The target is a protein-disulfide reductase DsbD N-terminal domain-containing protein from Acinetobacter.

Target sequence: MNIYKKTLLKMFFIPIISLHTVSAETQFISPQLAFKPVVSGDKVSIKIAPNYYLYQKRIQVLNSATGKPIKFSYLSTPIVKKFTEVPEPQTLFVGTANLKIHAPVNTKFTLVYQGCSNQGLCYPPQRQQLTLK

Starting binder sequence: QIVYTKEDFRLLRRVMYLFEIRGDVKAGRKAFKELIARGTPGALDLARQLVETFPEDDPERAYLEDLLAAQ

A model of the two together, with the target as the first chain:
Amino acid sequence: MNIYKKTLLKMFFIPIISLHTVSAETQFISPQLAFKPVVSGDKVSIKIAPNYYLYQKRIQVLNSATGKPIKFSYLSTPIVKKFTEVPEPQTLFVGTANLKIHAPVNTKFTLVYQGCSNQGLCYPPQRQQLTLK
Amino acid sequence: QIVYTKEDFRLLRRVMYLFEIRGDVKAGRKAFKELIARGTPGALDLARQLVETFPEDDPERAYLEDLLAAQ
């Protein structure tokens, strides 16, 4: 009689604990969903999900064939944020990061970017091959 | 859809810090093993993304790829 009560309690607690640990972090989405580059002509628009940001100074545009840098300009204004852990203020894009790529139509390039959640949880640098239209 | 946890990101941050900031390859490899040992889809995906940041001809990339393949 007492053994059944103890066994039932352990069985109920074990499944509940396992389910809670699996579902705890739904607020962190894939980097492909958090940062979505789209090409339009000689421009790139990186759509940034709510509660995420990109480092402005970690954006690179590389020729996909040679690996050499391609000249580009920022069309968006970054915000400036001071993080307690870092002495230098950081320049961040939120909402959208817009770039103008100074290269001919049909140029294949690799876009490199790095972003984080607002909780400061950062993905590895992302790389995506794109083509100017 | 891959789901990532705070623990996945904490371990990833430690790996990136040891390789990139400290240049401590031995500790970086150990931390990488701890990340992949979690075995969750999120931890393994972050580990793959990190390996892809190494140059293709870097011996360290090949070493880390072998660790992932053994999972």
């Amino acid at each position: 009689m007492n053994i059944y009560k103890k066994t039932l309690l352990k069985m109920f607690f074990i499944p509940i604990i396992s389910l809670h640990t699996v579902s705890a972090e739904t607020q962190f989405i894939s980097p492909q969903l958090a940062f979505k580059p789209v090409v339009s002509g000689d421009k790139v628009s990186i759509k940034i999900a709510p509660n995420y940001y990109l480092y402005q100074k970690r954006i690179q545009v590389l020729n996909s064939a040679t690996g050499k840098p391609i000249k580009f300009s920022y069309l968006s204004t970054p915000i400036v944020k001071k993080f307690t852990e870092v002495p230098e203020p950081q320049t961040l894009f939120v909402g959208t990061a817009n770039l103008k790529i100074h290269a001919p139509v049909n140029t294949k390039f690799t876009l490199v970017y790095q972003g984080c959640s607002n909780q400061g949880l950062c993905y590895p640098p992302q790389r995506q091959q794109l083509t100017l239209k | 859809q891959i789901v990532y946890t705070k623990e996945d990101f904490r371990l990833l941050r430690r790996v990136m810090y040891l390789f990139e900031i400290r240049g401590d390859v031995k500790a970086g490899r150990k931390a990488f093993k701890e990340l992949i040992a979690r075995g969750t889809p999120g931890a393994l995906d972050l580990a793959r993304q990190l390996v892809e940041t190494f140059p293709e001809d870097d011996p360290e990339r090949a070493y880390l790829e072998d660790l992932l393949a053994a999972q």

All structures and binding effects described here are computational predictions, with no experimental measurements behind them.

The first round makes the mutation Q1S, and predicted affinity is essentially unchanged. Neither glutamine nor serine keeps a steady contact with the target from this position at the binder's N-terminus, although the binder shifts in the model. The starting design remains the reference, the best design so far, on which each new mutation is made.

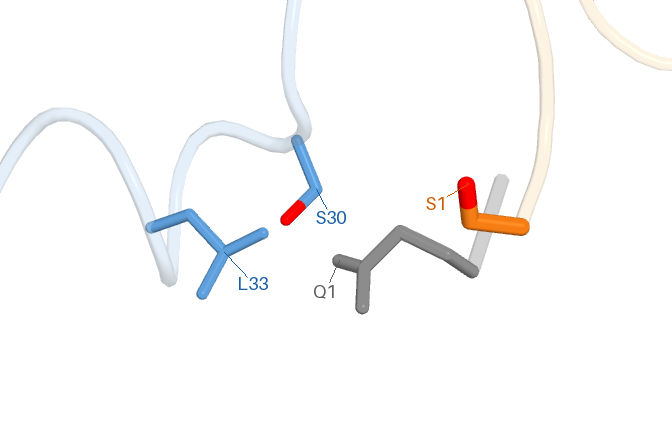
Q1S near target Ser30 and Leu33, with the old side chain in gray, the new one in orange and target residues in blue. In every panel, a dashed line is a polar contact in that particular model; the text goes by what most predictions agree on, which may be fewer bonds.

With L12I in round 2, the binder is predicted to bind more weakly. Leu12, in its first helix, rests against target Tyr123 and Pro124, whereas the isoleucine variant cannot be placed on the target with confidence. The two side chains are equally large and both nonpolar, but isoleucine branches closer to the backbone. Shape therefore appears to matter here, and leucine stays.

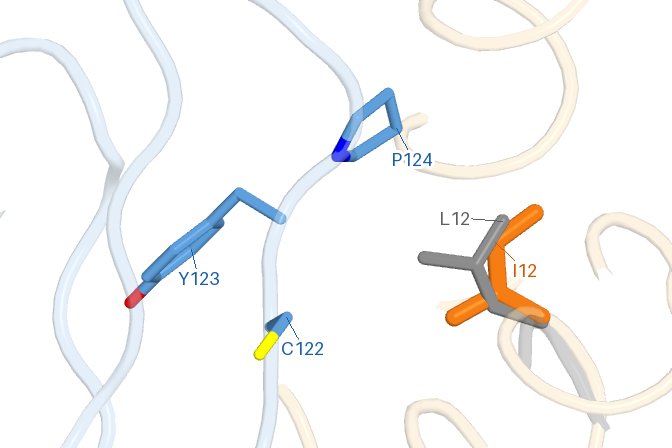
L12I laid onto the earlier design's pose, beside target Cys122, Tyr123 and Pro124.

Round 3 tests Y4F, and predicted affinity falls. The binder's Tyr4 lies in its N-terminal loop, against target Phe28, Ile29, Ser30, Pro31 and Tyr123. Phenylalanine keeps the ring and omits only the hydroxyl, yet the model no longer finds a reliable binding arrangement. The hydroxyl may suit a partly polar environment, but no hydrogen bond from it is evident, so the contacts leave the loss unexplained.

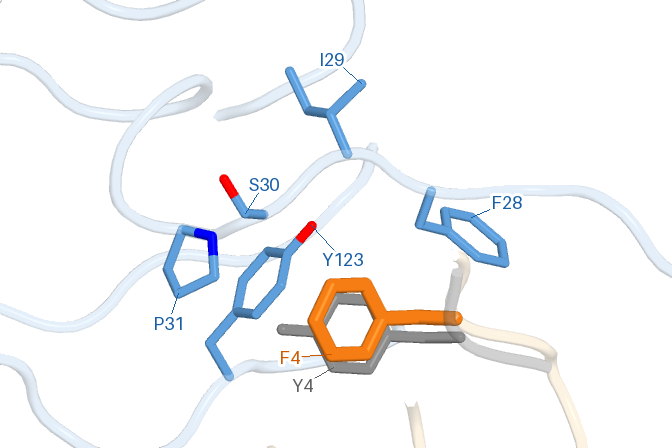
Y4F with target Phe28, Ile29, Ser30, Pro31 and Tyr123.

The mutation Q49K, in round 4, makes the design less likely to bind, by the model. From the binder's third helix, Gln49 touches target Pro124 and hydrogen-bonds to target Gln126. With lysine, the position of the whole binder becomes uncertain. A plausible cause is the cost of bringing a charged group, which prefers water, against the nonpolar proline ring.

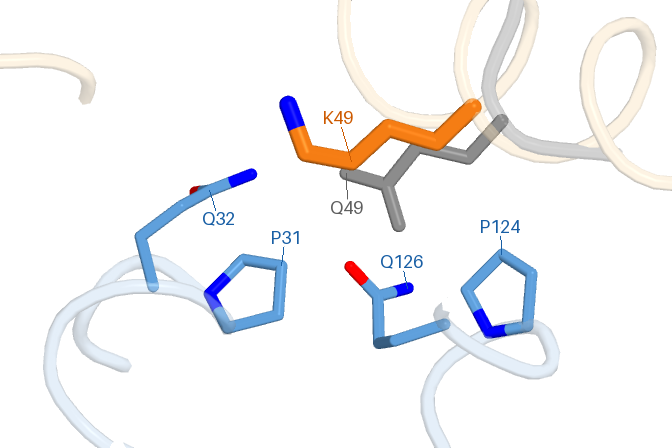
Q49K among target Pro31, Gln32, Pro124 and Gln126.

Round 5 introduces R13N, and predicted affinity rises sharply. Arg13, in the first helix, has no lasting contact with the target. Asn13 sits against target Leu121 and Cys122 and forms a hydrogen bond to the Cys122 backbone. The binder also shifts, bringing its Met16 against Cys122 and its Leu46 against target Pro124. A short, neutral amide can pair with a main chain at close range, which probably lets the helix settle onto this loop. The variant becomes the reference.

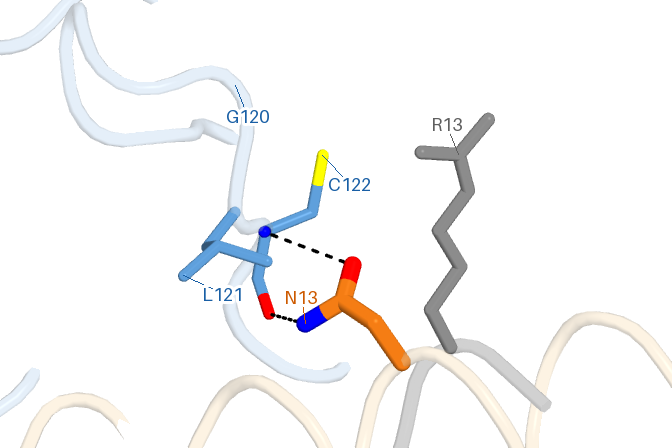
R13N beside target Gly120, Leu121 and Cys122.

For L12E, in round 6, the predicted effect is strongly negative. Leu12 touches target Pro124 in the reference, and the glutamate variant yields no dependable complex. A proline ring offers nothing to compensate a carboxylate for the water it would shed, so the position seems to need a nonpolar side chain.

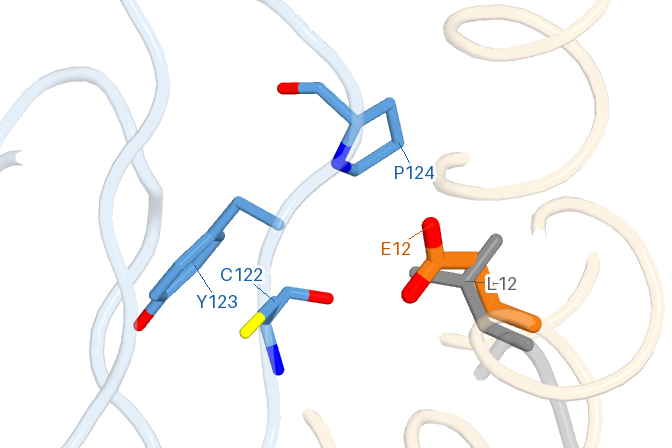
L12E beside target Cys122, Tyr123 and Pro124.

Round 7 makes T53S, and the design is predicted to bind more tightly. Threonine and serine both meet target Pro125 from the third helix, while elsewhere the binder's Glu20 gains a salt bridge with target Arg58. Losing a methyl group may ease the fit against the proline, though the unchanged local contact does not establish this. Ser53 joins Asn13 in the reference.

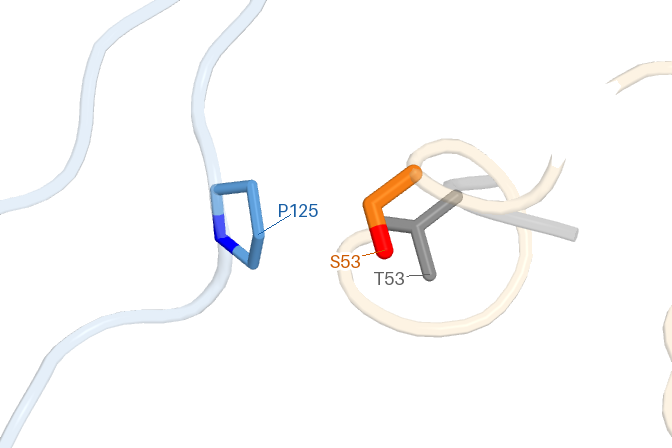
T53S next to target Pro125.

L12F follows in round 8 and leaves the design much less likely to bind, by the model. Leucine lies against target Tyr123 and Pro124, but with phenylalanine no convincing docked structure emerges. Aromatic rings often pair well with tyrosine and proline. Here the larger, rigid ring presumably cannot fit the space that leucine occupies.

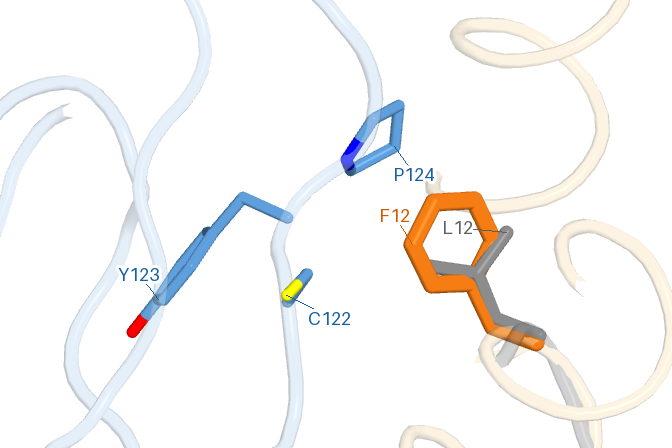
L12F superimposed on the earlier design's pose, with target Cys122, Tyr123 and Pro124.

In round 9, E52R has a neutral predicted effect. Either side chain only grazes target Arg127 from the third helix, which may be why reversing the charge matters so little. The salt bridge between binder Glu20 and target Arg58 disappears without an evident penalty, casting doubt on it as the source of the gain in round 7. The reference keeps Glu52.

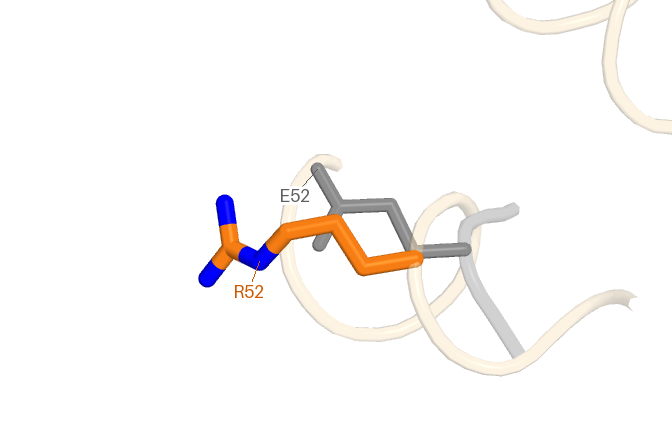
E52R, with no target residue close enough to be drawn.

Round 10 brings L50S, and predicted affinity falls steeply. Leu50, in the third helix, makes only marginal contact with target Pro124, as does the serine. Elsewhere, binder Leu12 loses touch with target Tyr123, and binder Val3 reaches target Gln27. These small changes hardly account for so large a loss. Leucine may help hold the binder's helices together behind the interface, a job for which a small polar residue is poorly suited.

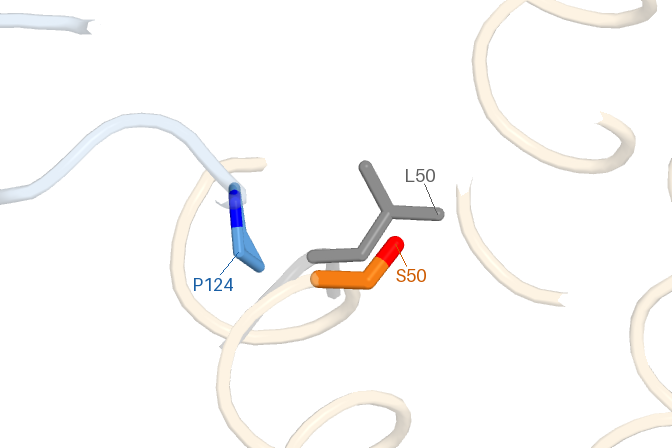
L50S near target Pro124.

With Q49M in round 11, the design is about as likely to bind as before, by the model. Methionine gives up the hydrogen bond to target Gln126, keeps the contact with Pro124 and adds one with Pro31, while binder Val3 again meets target Gln27. The hydrogen bond thus seems replaceable by nonpolar contact, supporting the idea that lysine's charge is the problem in round 4. Gln49 is retained.

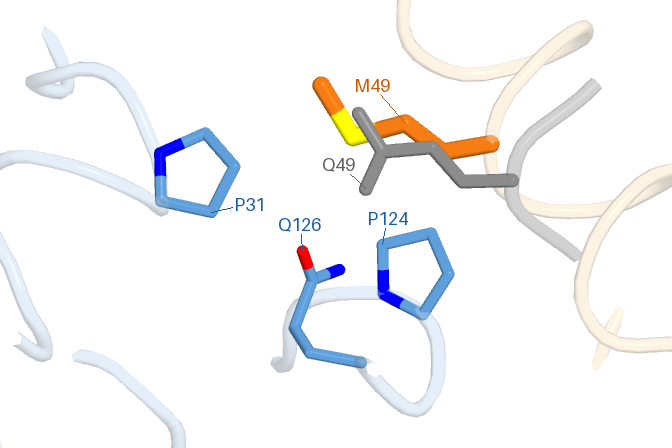
Q49M with target Pro31, Pro124 and Gln126.

The round 12 mutation, N13I, gives a design predicted to bind far more weakly. Asn13 fits against target Leu121 and Cys122 and bonds to the latter's backbone, whereas the isoleucine variant has no well-defined place on the target. Its branched hydrocarbon side chain cannot make that hydrogen bond and may crowd the loop. Being compact and uncharged is apparently not enough at this position.

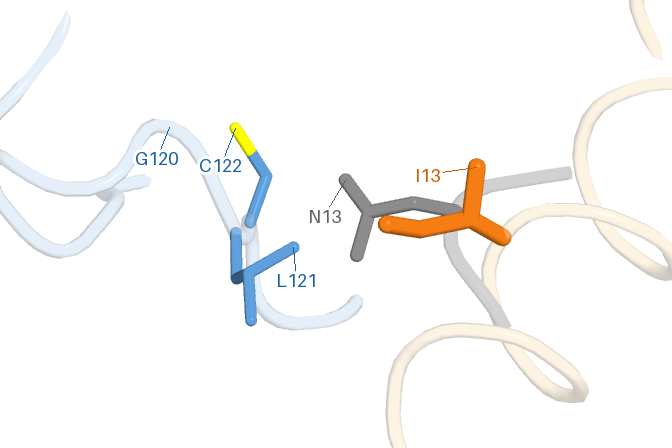
N13I beside target Gly120, Leu121 and Cys122.

Round 13 tries L12W, and the predicted effect is heavily negative. Tryptophan replaces the leucine that meets target Tyr123 and Pro124, and the model cannot settle on a complex. Together with the isoleucine, glutamate and phenylalanine results, this suggests a closely fitted site that is sensitive to branching, charge and bulk.

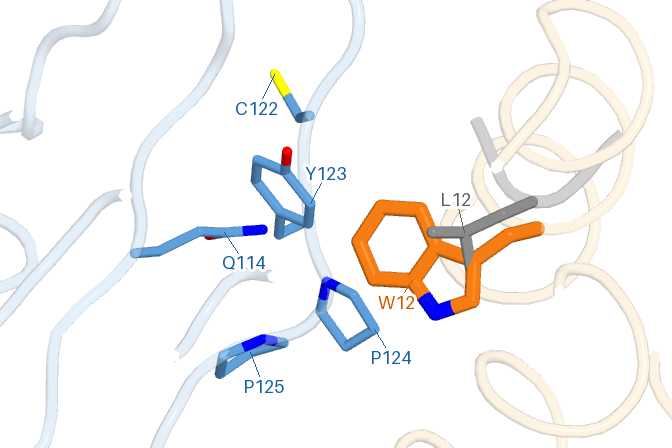
L12W among target Gln114, Cys122, Tyr123, Pro124 and Pro125.

In round 14, F9M is made and predicted affinity rises. From the first helix, methionine touches the same target residues as phenylalanine: Phe28, Leu121 and Tyr123. The binder shifts, however. Its Tyr4 gains contact with Phe28, including a hydrogen bond between their backbones, and its Gln1 reaches target Leu33. In exchange, it loses the contacts of Leu12 with target Tyr123 and Leu46 with target Pro124, along with the Glu20 salt bridge.

A flexible methionine may preserve the hydrophobic fit while letting the binder's N-terminal loop lie closer to the target. Met9 is carried into the reference alongside Asn13 and Ser53.

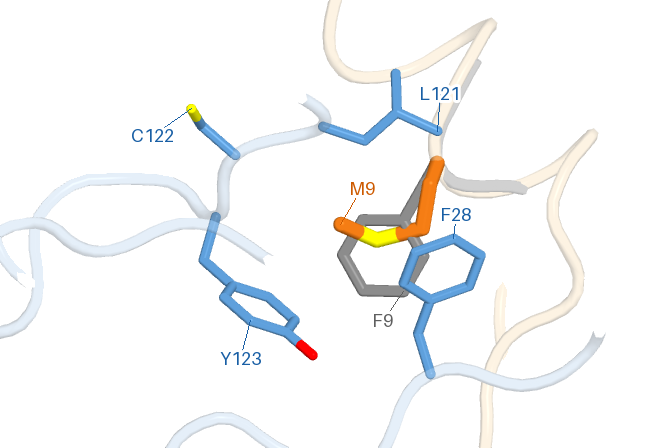
F9M with target Phe28, Leu121, Cys122 and Tyr123, the old binder laid onto the new pose.

Round 15 applies N13R, restoring the starting residue, and the design is predicted to bind more weakly. Arginine still touches target Leu121 but loses both the contact with Cys122 and the hydrogen bond to its backbone. Although arginine can donate hydrogen bonds, it is probably too long to make this one. The predicted preference for asparagine thus persists with Met9 and Ser53 in place.

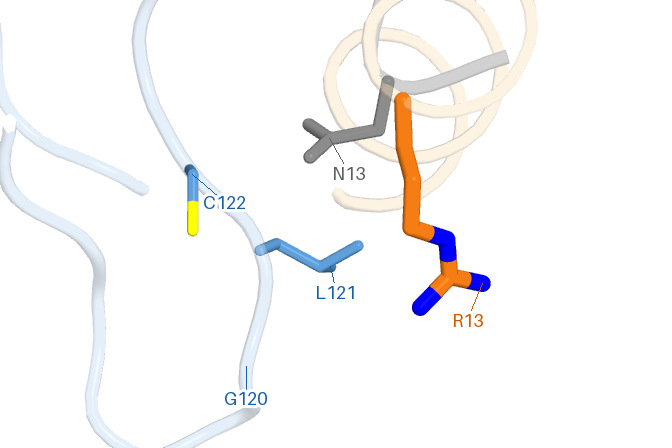
N13R beside target Gly120, Leu121 and Cys122.

T5S, in round 16, leaves predicted affinity about level. Thr5, in the binder's N-terminal loop, brushes target Thr26 and Phe28, and serine brushes only Phe28. The methyl group seems to contribute little at this edge of the interface, and the reference is unchanged.

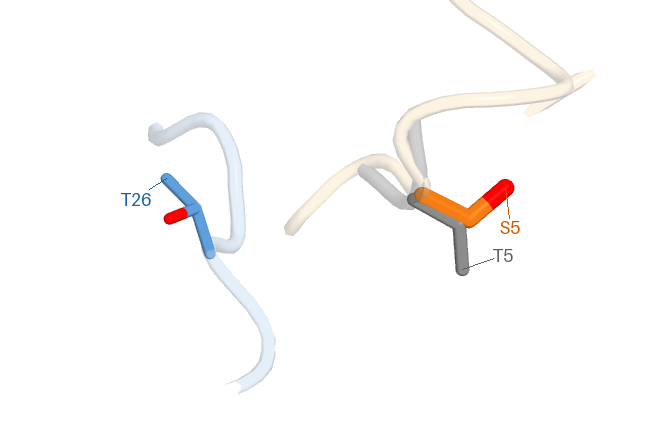
T5S near target Thr26.

Round 17 tests K6R, and the design is predicted to bind about as tightly as the reference. Both long, positively charged side chains lie along target Phe28 and Leu121 from the first helix, and arginine adds a hydrogen bond to target Gln119. A bond near the surface competes with water, which could explain why it brings no clear benefit. Lys6 stays.

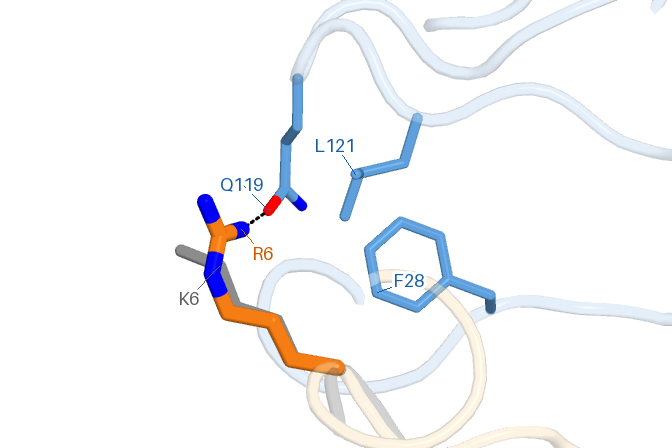
K6R with target Phe28, Gln119 and Leu121.

For I2H, in round 18, the predicted effect is negligible. Ile2, in the N-terminal loop, only skims target Phe28, Ile29 and Ser30, while His2 forms a main-chain hydrogen bond with the backbone of Ser30. That bond does not use the histidine ring, and neither side chain appears to offer much to the interface. The mutation is not kept.

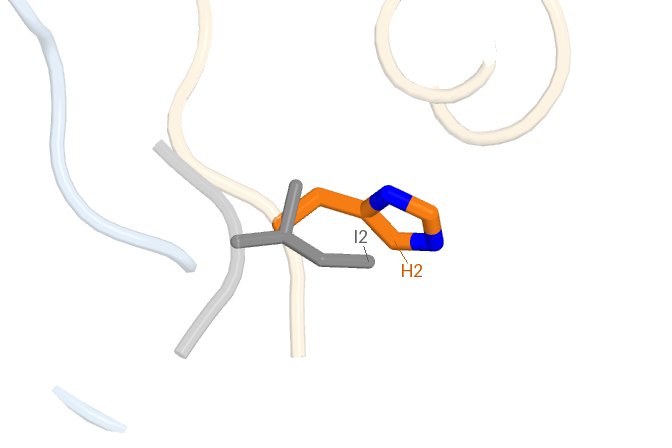
I2H, with no target residue near enough to be shown.

Round 19 makes D58P, with no appreciable change in predicted affinity. Asp58, in a binder loop, has a glancing contact with the target's own Tyr4, and proline has no steady partner. Binder Met16 also loses its contact with target Pro124. This peripheral loop seems to tolerate both the loss of charge and a stiffer backbone, and Asp58 remains.

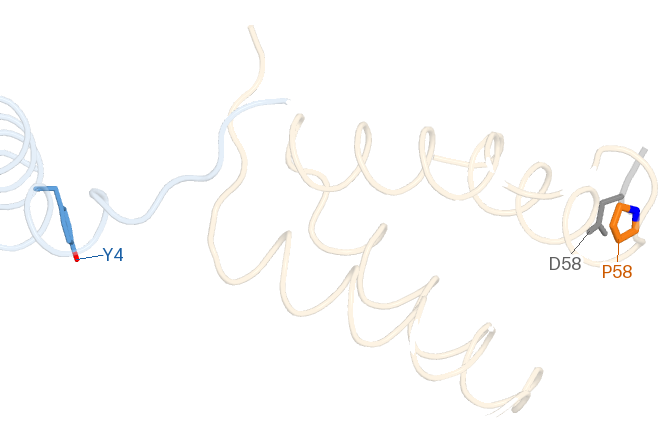
D58P near the target's Tyr4.

The best design overall is the reference established in round 14, which carries R13N, T53S and F9M. Its interface is modelled with confidence, and it is predicted to bind far more tightly than the starting design.

Final binder sequence: QIVYTKEDMRLLNRVMYLFEIRGDVKAGRKAFKELIARGTPGALDLARQLVESFPEDDPERAYLEDLLAAQ

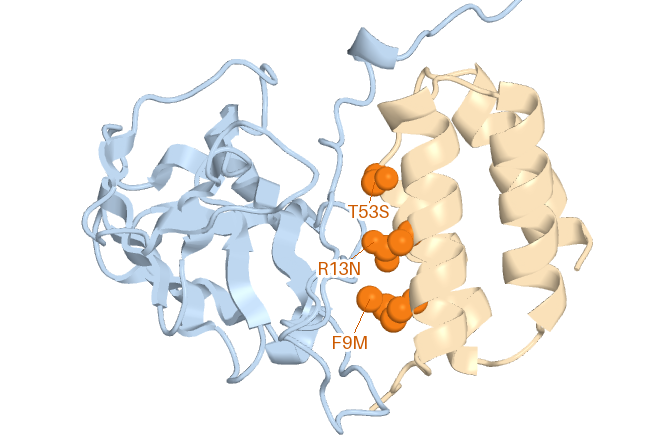
The final complex, with the target in pale blue, the binder in pale orange and the side chains that differ from the start as orange spheres.

The predictions favor a binder that covers two largely nonpolar stretches of the target, Phe28 to Pro31 and Leu121 to Pro125, and hydrogen-bonds to their backbones. On the binder, tyrosine is preferred to phenylalanine at position 4, and flexible methionine to phenylalanine at position 9, where it meets target Phe28, Leu121 and Tyr123. Position 12 calls for leucine against target Pro124. Position 13, the source of the largest predicted gain, calls for asparagine, whose short amide reaches the backbone of target Cys122. Met16 extends this face to target Met11 and Cys122 through Pro124, though no alternative to it is tested.

In the binder's third helix, the predictions favor an uncharged glutamine or methionine at position 49, leucine at 50 and a small serine at 53, opposite target Pro125. Position 6 accepts lysine or arginine, and positions 1, 2, 5, 52 and 58 tolerate the replacements tried. The predictions argue against charge, aromatic bulk or branching near the backbone at 12, arginine or isoleucine at 13, lysine at 49 and serine at 50. Extra polar contacts at the rim bring no clear predicted gain, and close fit along the Leu121 to Pro125 loop appears to count for more.